The site on this target, a RelE/ParE family toxin from Alphaproteobacteria, poses a mixed chemical problem. Valines, a leucine and a phenylalanine lie beside charged, mostly acidic side chains and the polar backbone of a strand. A partner must cover the oily parts without leaving polar groups buried and unpaired. The starting binder is a helical minibinder of 91 residues. All structures and binding changes described here are computational predictions, not observations.

Target: MATVVFTPAAEREVDDLHAWISQRAGERIADAFVERIVSYCLGFSTFPERGRKRDDLLPGLRTIGFERRVTIAFVIDGDLVSIEGVFYGGRDFERKTSVNE

Starting binder: MLMIFLNHYKKFRDFLKVAIGKVKNRALNADEVYEVKKAALKGFRKFQQLFRIVYQDYPELRGEFREILEEINDLYAEFQDLAQAELERLQ

A model of the two together, with the target as the first chain:
């Protein structure tokens, strides 16, 4: 069993996503969506070797989609799964994506 | 510091244990389950922030910190699963 932790960058991205959704759909919908993201990431404790390997971007990096609109980037480091990023809107995480498209 | 982390850990652990018990005993209406889920998420994210600080700053205690993180992650996941199922039952 692996243990899941969130990086400061991932936490900031979750906060930004929460704020963006809150403004458009209300706080209750934003709260629920963020909770689903967090719970999904905690599921990486079981079978953490999922998603696509992206060693081209960062050694050990993996990405996986969640609910079509979210891409989660993470690294497996021994018993630790580090959530490195949470990206919304189907954007490639290697791009500096503006939510104001 | 370490004491801020340990105090939050103890309070949040106890909060989760009580919340799990209340959901299992059907002691909460739908609005109360929603509010407890919201508080749990907020407490969990604060726990993660404090964990990263102490994990970095006290490498000699990383084994102990991992055990604490595993406990909290397990309790949080259990609570959110139970709370979500209870919300669905109450609809």
């Amino acid at each position: 069993m692996a243990t899941v932790v969130f990086t400061p960058a991932a936490e900031r991205e979750v906060d930004d996503l929460h704020a963006w959704i809150s403004q458009r759909a209300g706080e209750r919908i934003a709260d629920a969506f963020v909770e689903r993201i967090v719970s999904y990431c905690l599921g990486f404790s079981t079978f953490p070797e999922r998603g696509r390997k992206r060693d081209d971007l960062l050694p050990g990096l993996r990405t996986i989609g969640f609910e079509r609109r979210v891409t989660i980037a993470f690294v497996i480091d021994g018993d630790l799964v580090s959530i490195e990023g949470v990206f919304y809107g189907g954007r490639d995480f290697e791009r500096k994506t503006s939510v104001n498209e | 510091m370490l004491m801020i982390f340990l105090n939050h850990y103890k309070k949040f652990r106890d909060f989760l244990k009580v919340a799990i018990g209340k959901v299992k005993n059907r002691a909460l209406n739908a609005d109360e389950v929603y509010e407890v889920k919201k508080a749990a998420l907020k407490g969990f994210r604060k726990f993660q922030q404090l964990f990263r600080i102490v994990y970095q700053d006290y490498p000699e205690l990383r084994g102990e910190f991992r055990e604490i993180l595993e406990e909290i992650n397990d309790l949080y996941a259990e609570f959110q699963d139970l709370a979500q199922a209870e919300l669905e039952r109450l609809q």

Every swap is made in the binder, and each step is compared with the parent, the best design up to that point.

## Step 1: Y34R+Q48E

In the binder's second helix, Tyr34 rests against target Arg28 and hydrogen-bonds to target Asp31. Gln48 covers target Val5 and Phe6 and hydrogen-bonds to the backbone of Val4 and Phe6. The variant scores below the parent and cannot be placed reliably on the target. Either swap could bring like charges together: Arg34 near target Arg28, or Glu48 near target Glu11.

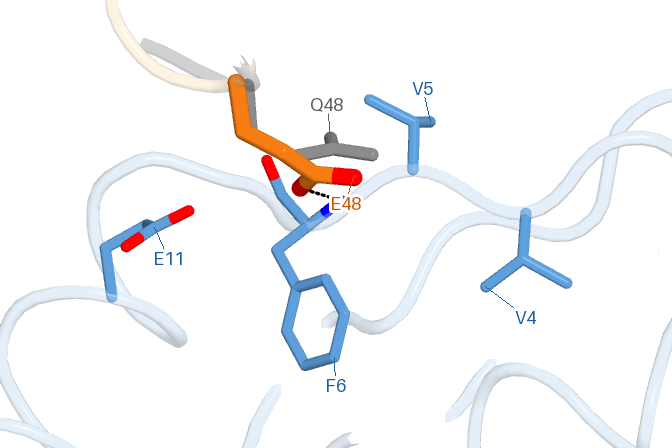
Q48E with target Val4, Val5, Phe6 and Glu11, showing the old side chain in gray, the new one in orange and target residues in blue. These views use one predicted model apiece and draw its polar contacts as dashes; only those that persist from model to model count as bonds in the text.

## Step 2: Y34L+R45Y

Tyr34 is swapped again, alongside Arg45, which forms salt bridges with target Glu11 and Asp15 and touches Val14. The pair is predicted to be harmful, and the binding mode becomes uncertain. Leucine lacks the tyrosine hydroxyl and Tyr45 lacks a charge, so lost polar pairing is a plausible cause.

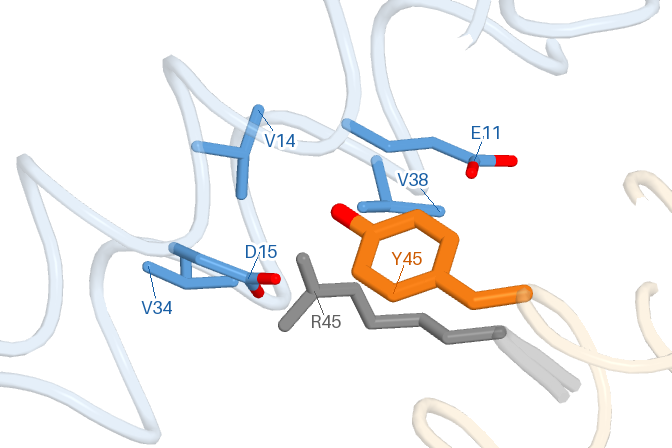
R45Y with target Glu11, Val14, Asp15, Val34 and Val38.

## Step 3: L41K+F51V

Both positions lie in helix 2, with Leu41 against target Glu35 and Val38, and Phe51 against target Val5. The result is a poorer predicted binder with no dependable placement. Lysine may carry charge into a partly nonpolar contact, while valine may be too short to reach the strand.

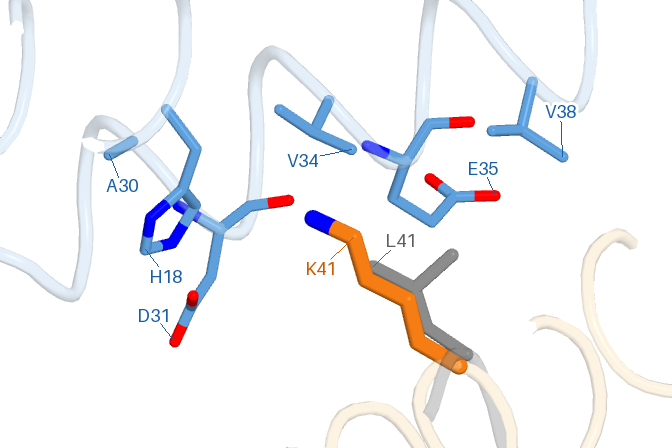
L41K, laid onto the earlier design's pose, with target His18, Ala30, Asp31, Val34, Glu35 and Val38.

## Step 4: F44Y+R52K

Phe44, in helix 2, covers target Val38 and Leu42. Arg52, two turns on, lies along target Thr7 and Pro8 and hydrogen-bonds to the Phe6 backbone. These conservative swaps are computed to be unfavorable, leaving the complex poorly defined. The added hydroxyl may be awkward on a nonpolar patch, or lysine may fail to reproduce arginine's flat, hydrogen-bonding tip.

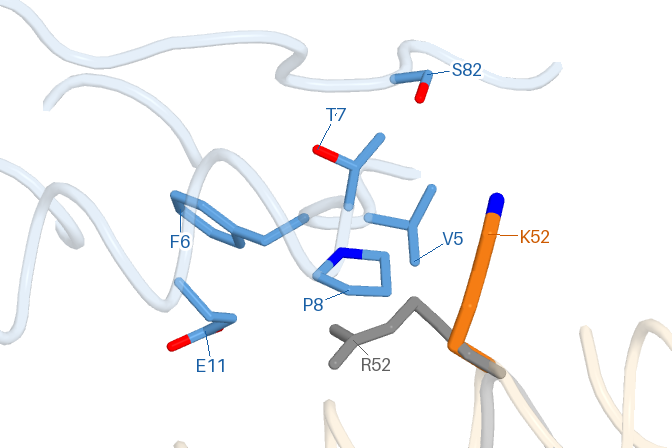
R52K with target Val5, Phe6, Thr7, Pro8, Glu11 and Ser82.

## Step 5: G21E+D57E

Neither Gly21 in helix 1 nor Asp57 in helix 2 touches the target consistently. The swaps are predicted to be harmless but bring no clear gain, so the starting design remains the parent. Both glutamates stay clear of the target, which probably explains the indifference, although binder Tyr76 now meets target Val38.

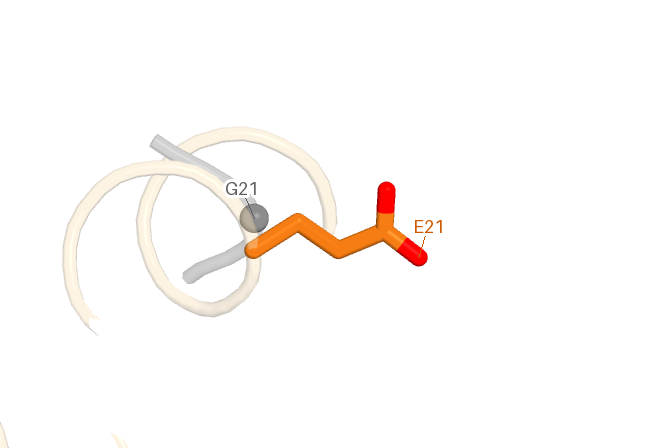
G21E, with no target residue close enough to be drawn.

## Step 6: Q48R

This swap replaces only Gln48, which lies over target Val5 and Phe6 and hydrogen-bonds to the strand backbone. The variant scores far above the parent and takes its place. Arg48 gives up the backbone bonds, but stretches across target Phe6 and Val38 and forms a salt bridge with Glu11. Arginine seems to suit the mixed surface, with a hydrocarbon stem for the nonpolar residues and a charged tip for the acid. The gain comes despite losing the Tyr34 hydrogen bond to target Asp31 and the Lys37 salt bridge to target Glu35.

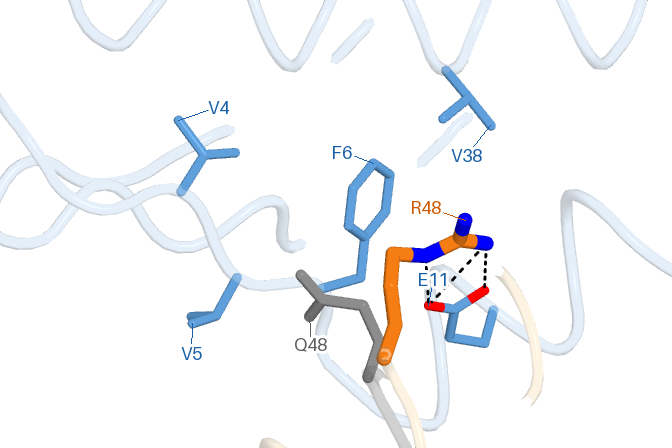
Q48R with target Val4, Val5, Phe6, Glu11 and Val38.

## Step 7: L41A+N73D

Leu41 now touches target Asp31, Val34 and Glu35, while Asn73 in helix 3 meets target Leu42. The combination is predicted to be very harmful, and no convincing complex emerges. Alanine may leave a gap and aspartate may put charge beside the leucine, but their effects cannot be separated.

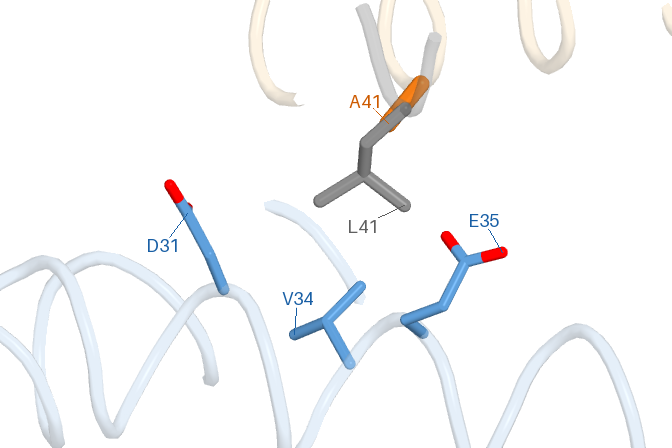
L41A with target Asp31, Val34 and Glu35.

## Step 8: F44V

Valine replaces the ring that covers target Val38 and Leu42. This is a much poorer predicted binder, with an uncertain placement. Nonpolar character alone is apparently insufficient here: valine is shorter than phenylalanine, and its branching is less suited to a helix.

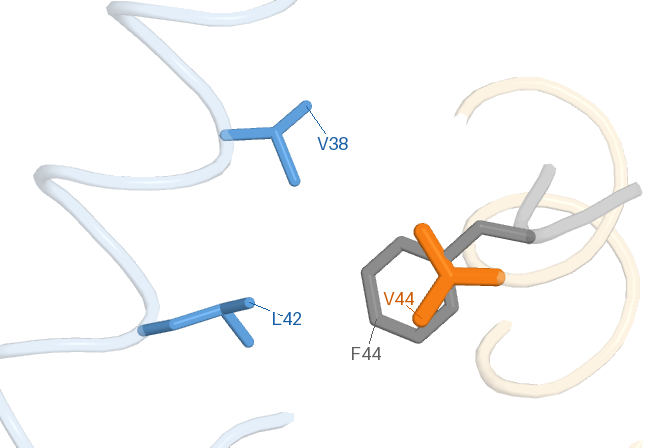
F44V with target Val38 and Leu42.

## Step 9: L41Q

Leu41, lying against target Asp31, Val34 and Glu35, is swapped on its own. The change is computed to be unfavorable. Gln41 hydrogen-bonds to the backbone of target Asp31 but loses the leucine's packing. Salt bridges also disappear, from binder Asp31 to target Arg28 and from binder Arg45 to target Glu11. The new polar contacts, including some from helix 3, seem not to repay these losses.

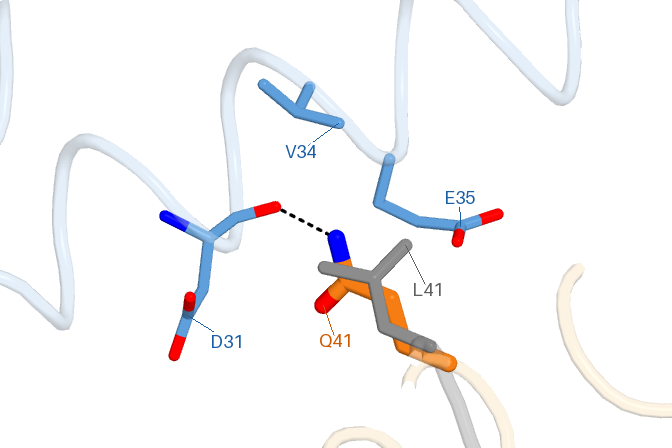
L41Q with target Asp31, Val34 and Glu35.

## Step 10: R48V+R66M

Arg48 spans target Phe6, Val38 and Glu11, and Arg66 in helix 3 touches target Thr3 and pairs with Asp79. The variant scores far below the parent and has no well-defined binding mode. Neither replacement can form a salt bridge, and valine also lacks arginine's reach, so both may contribute.

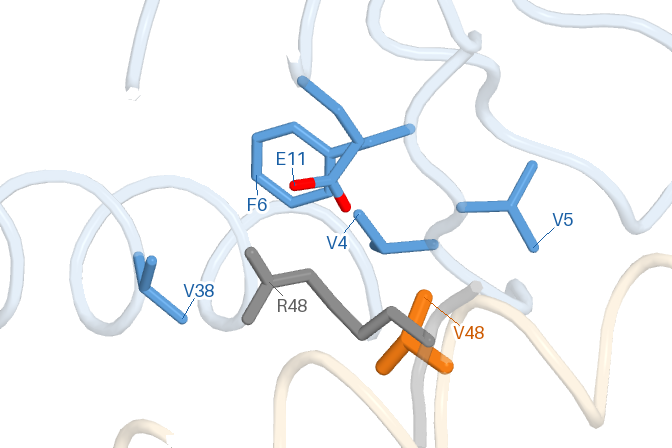
R48V with target Val4, Val5, Phe6, Glu11 and Val38.

## Step 11: R45V+N73L

Arg45 pairs with target Glu11 and Asp15, and Asn73 borders target Leu42. Together the swaps are computed to be strongly unfavorable, with no trustworthy placement. Leucine looks a reasonable neighbor for Leu42, so removing the charge at 45 is the likelier cause, though it is not isolated.

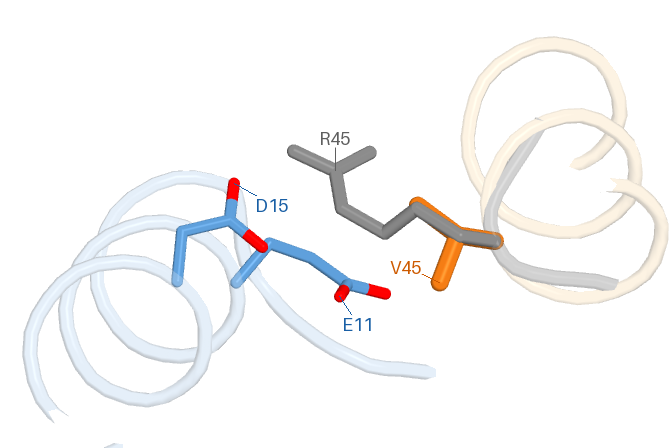
R45V, laid onto the earlier design's pose, with target Glu11 and Asp15.

## Step 12: L69E+Q80R

In helix 3, Leu69 only grazes target Thr3 and Val4, while Gln80 rests against target Glu35. The outcome is a poorer predicted binder. Glu69 hydrogen-bonds to target Thr3 and Arg80 to target Ser39, but binder Arg48 loses its packing against target Phe6, as does Leu41 against target Asp31. The new bonds may come at the expense of the central fit.

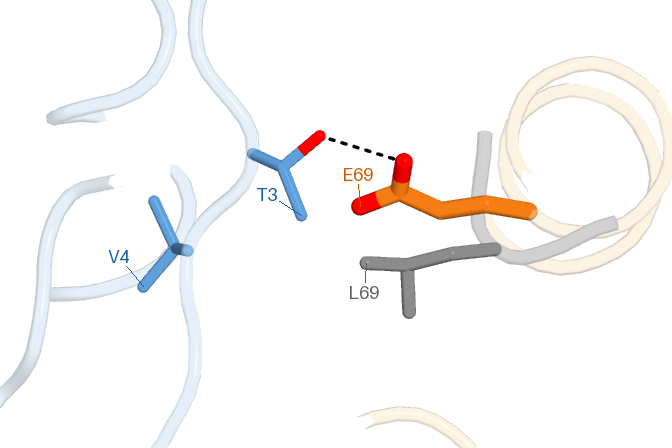
L69E with target Thr3 and Val4.

## Step 13: R45K+F51L

Arg45 bridges target Glu11 and Asp15, and Phe51 covers target Val5. Despite their similar chemistry, the replacements are predicted to be very harmful. Lys45 keeps only the Asp15 salt bridge, and Leu51 loses consistent contact with the target. Both larger side chains probably offer reach that their substitutes lack.

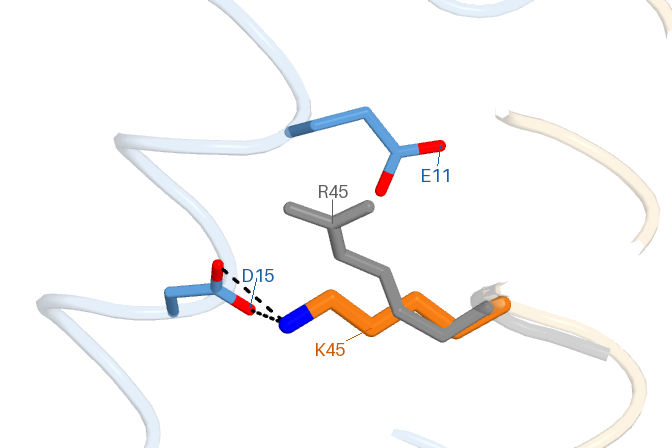
R45K with target Glu11 and Asp15.

## Step 14: K37N+F65L

In this parent, neither Lys37 in helix 2 nor Phe65 in helix 3 makes a lasting contact with the target. The pair is predicted to be helpful and is carried forward. Asn37 just brushes target Asp31, and Leu65 remains out of contact. Elsewhere, binder Arg52 gains contact with target Thr7 and Tyr55 with target Leu80, while Arg66 loses its salt bridge to target Asp79. These shifts do not clearly explain the gain.

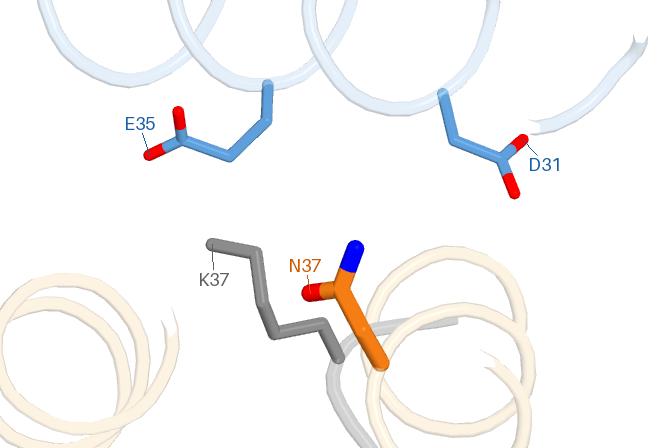
K37N with target Asp31 and Glu35.

## Step 15: F44V

The ring over target Val38 and Leu42 is again exchanged for valine, now in the new parent. The variant scores far below it and cannot be placed with confidence. The swaps at 37 and 65 apparently do not relieve the need for this ring.

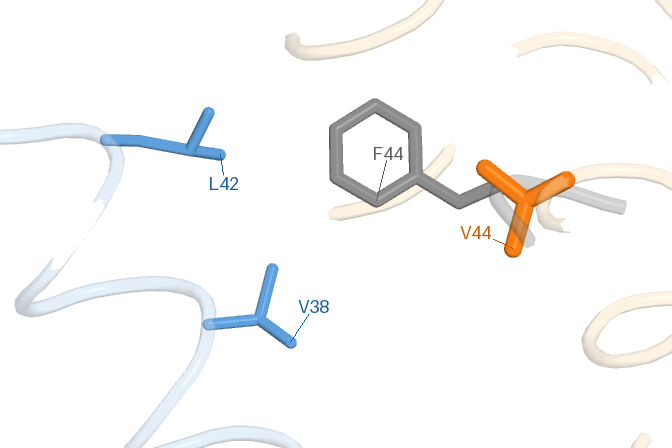
F44V with target Val38 and Leu42.

## Step 16: R45V+Y55F

Arg45 pairs with target Glu11 and Asp15, while Tyr55, late in helix 2, touches target Thr3 and Leu80. This is a much poorer predicted binder, and its position is unresolved. The shared R45V swap points to the same cause as in step 11, although the missing tyrosine hydroxyl could also matter.

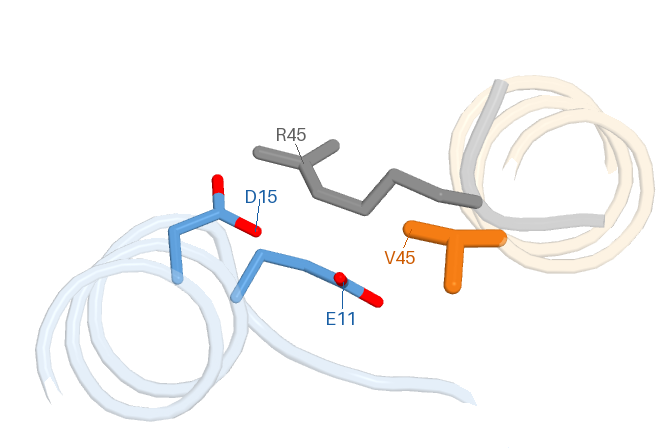
R45V with target Glu11 and Asp15.

## Step 17: N37K+L61K

Asn37, in light contact with target Asp31, returns to lysine. Leu61, a loop residue that does not engage the target, also becomes lysine. The variant scores above the parent and replaces it. Neither lysine holds a target contact, but binder Leu41 regains target Val34 and Arg66 regains target Asp79. The effect appears indirect, perhaps through a more polar loop or added positive charge. Asn37 is evidently not required for a good prediction.

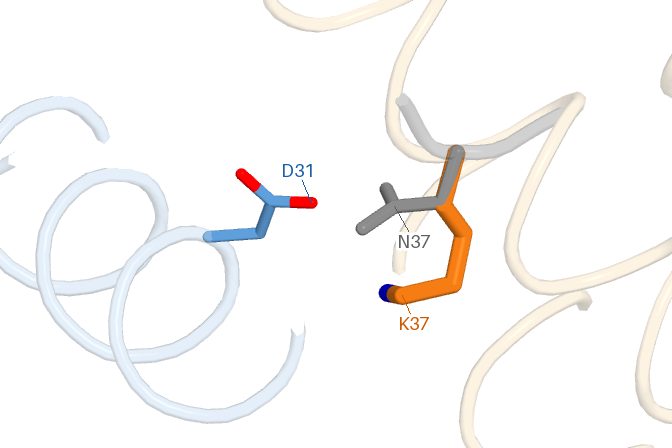
N37K with target Asp31.

## Step 18: K10G+R48Q

Lys10 in helix 1 is clear of the target, whereas Arg48 covers target Phe6 and Val38 and pairs with Glu11. The swaps are computed to be highly unfavorable. Gln48 returns to target Val5 and the Phe6 backbone, without the salt bridge or the Val38 contact. This mirrors step 6 and implicates position 48, though glycine could also weaken helix 1.

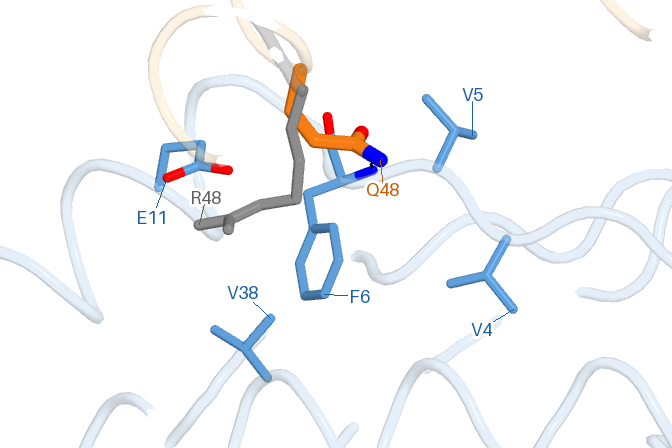
R48Q with target Val4, Val5, Phe6, Glu11 and Val38.

## Step 19: F44V

Phe44, still seated against target Val38 and Leu42, becomes valine in the current parent. The swap is again predicted to be very harmful, leaving no reliable binding mode. The same result in three backgrounds suggests that this patch needs the ring's bulk.

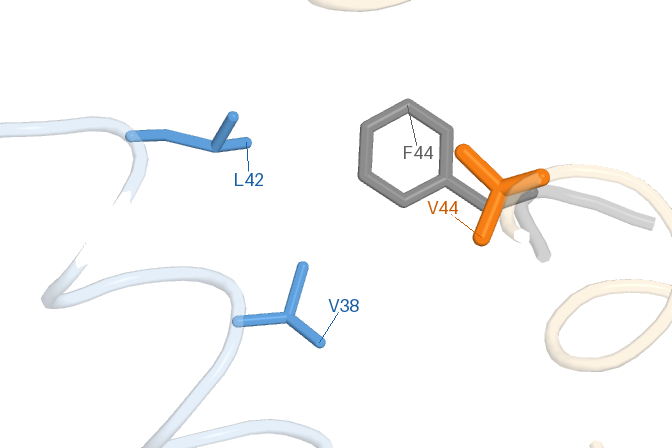
F44V with target Val38 and Leu42.

## The final design

The best design comes from step 17 and differs from the start by Q48R+L61K+F65L. It is a far better predicted binder, with a confidently modelled interface.

Final binder: MLMIFLNHYKKFRDFLKVAIGKVKNRALNADEVYEVKKAALKGFRKFRQLFRIVYQDYPEKRGELREILEEINDLYAEFQDLAQAELERLQ

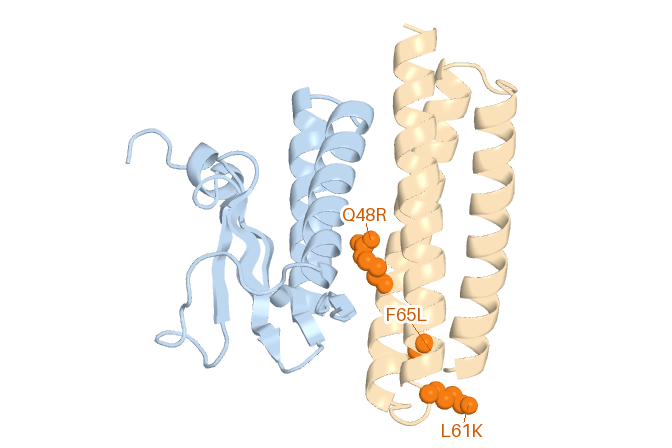
The whole final complex, with the target in pale blue, the binder in pale orange and side chains that differ from the start as orange spheres.

The predictions favor an interface carried by the binder's second helix. Single swaps give the clearest support for arginine at 48, covering target Phe6 and Val38 while pairing with Glu11; phenylalanine at 44, over target Val38 and Leu42; and leucine at 41, against target Asp31, Val34 and Glu35. Paired swaps suggest keeping Arg45 beside target Glu11 and Asp15, and Phe51 over target Val5. Less certainly, they support binder Tyr34 against target Arg28, Arg52 along the target's strand and Arg66 opposite target Asp79.

The predictions argue against shortening the central side chains, removing the positive charges that face the acidic patch, or trading nonpolar packing for extra hydrogen bonds. Even conservative replacements at the interface warrant caution, while positions away from it offer more latitude.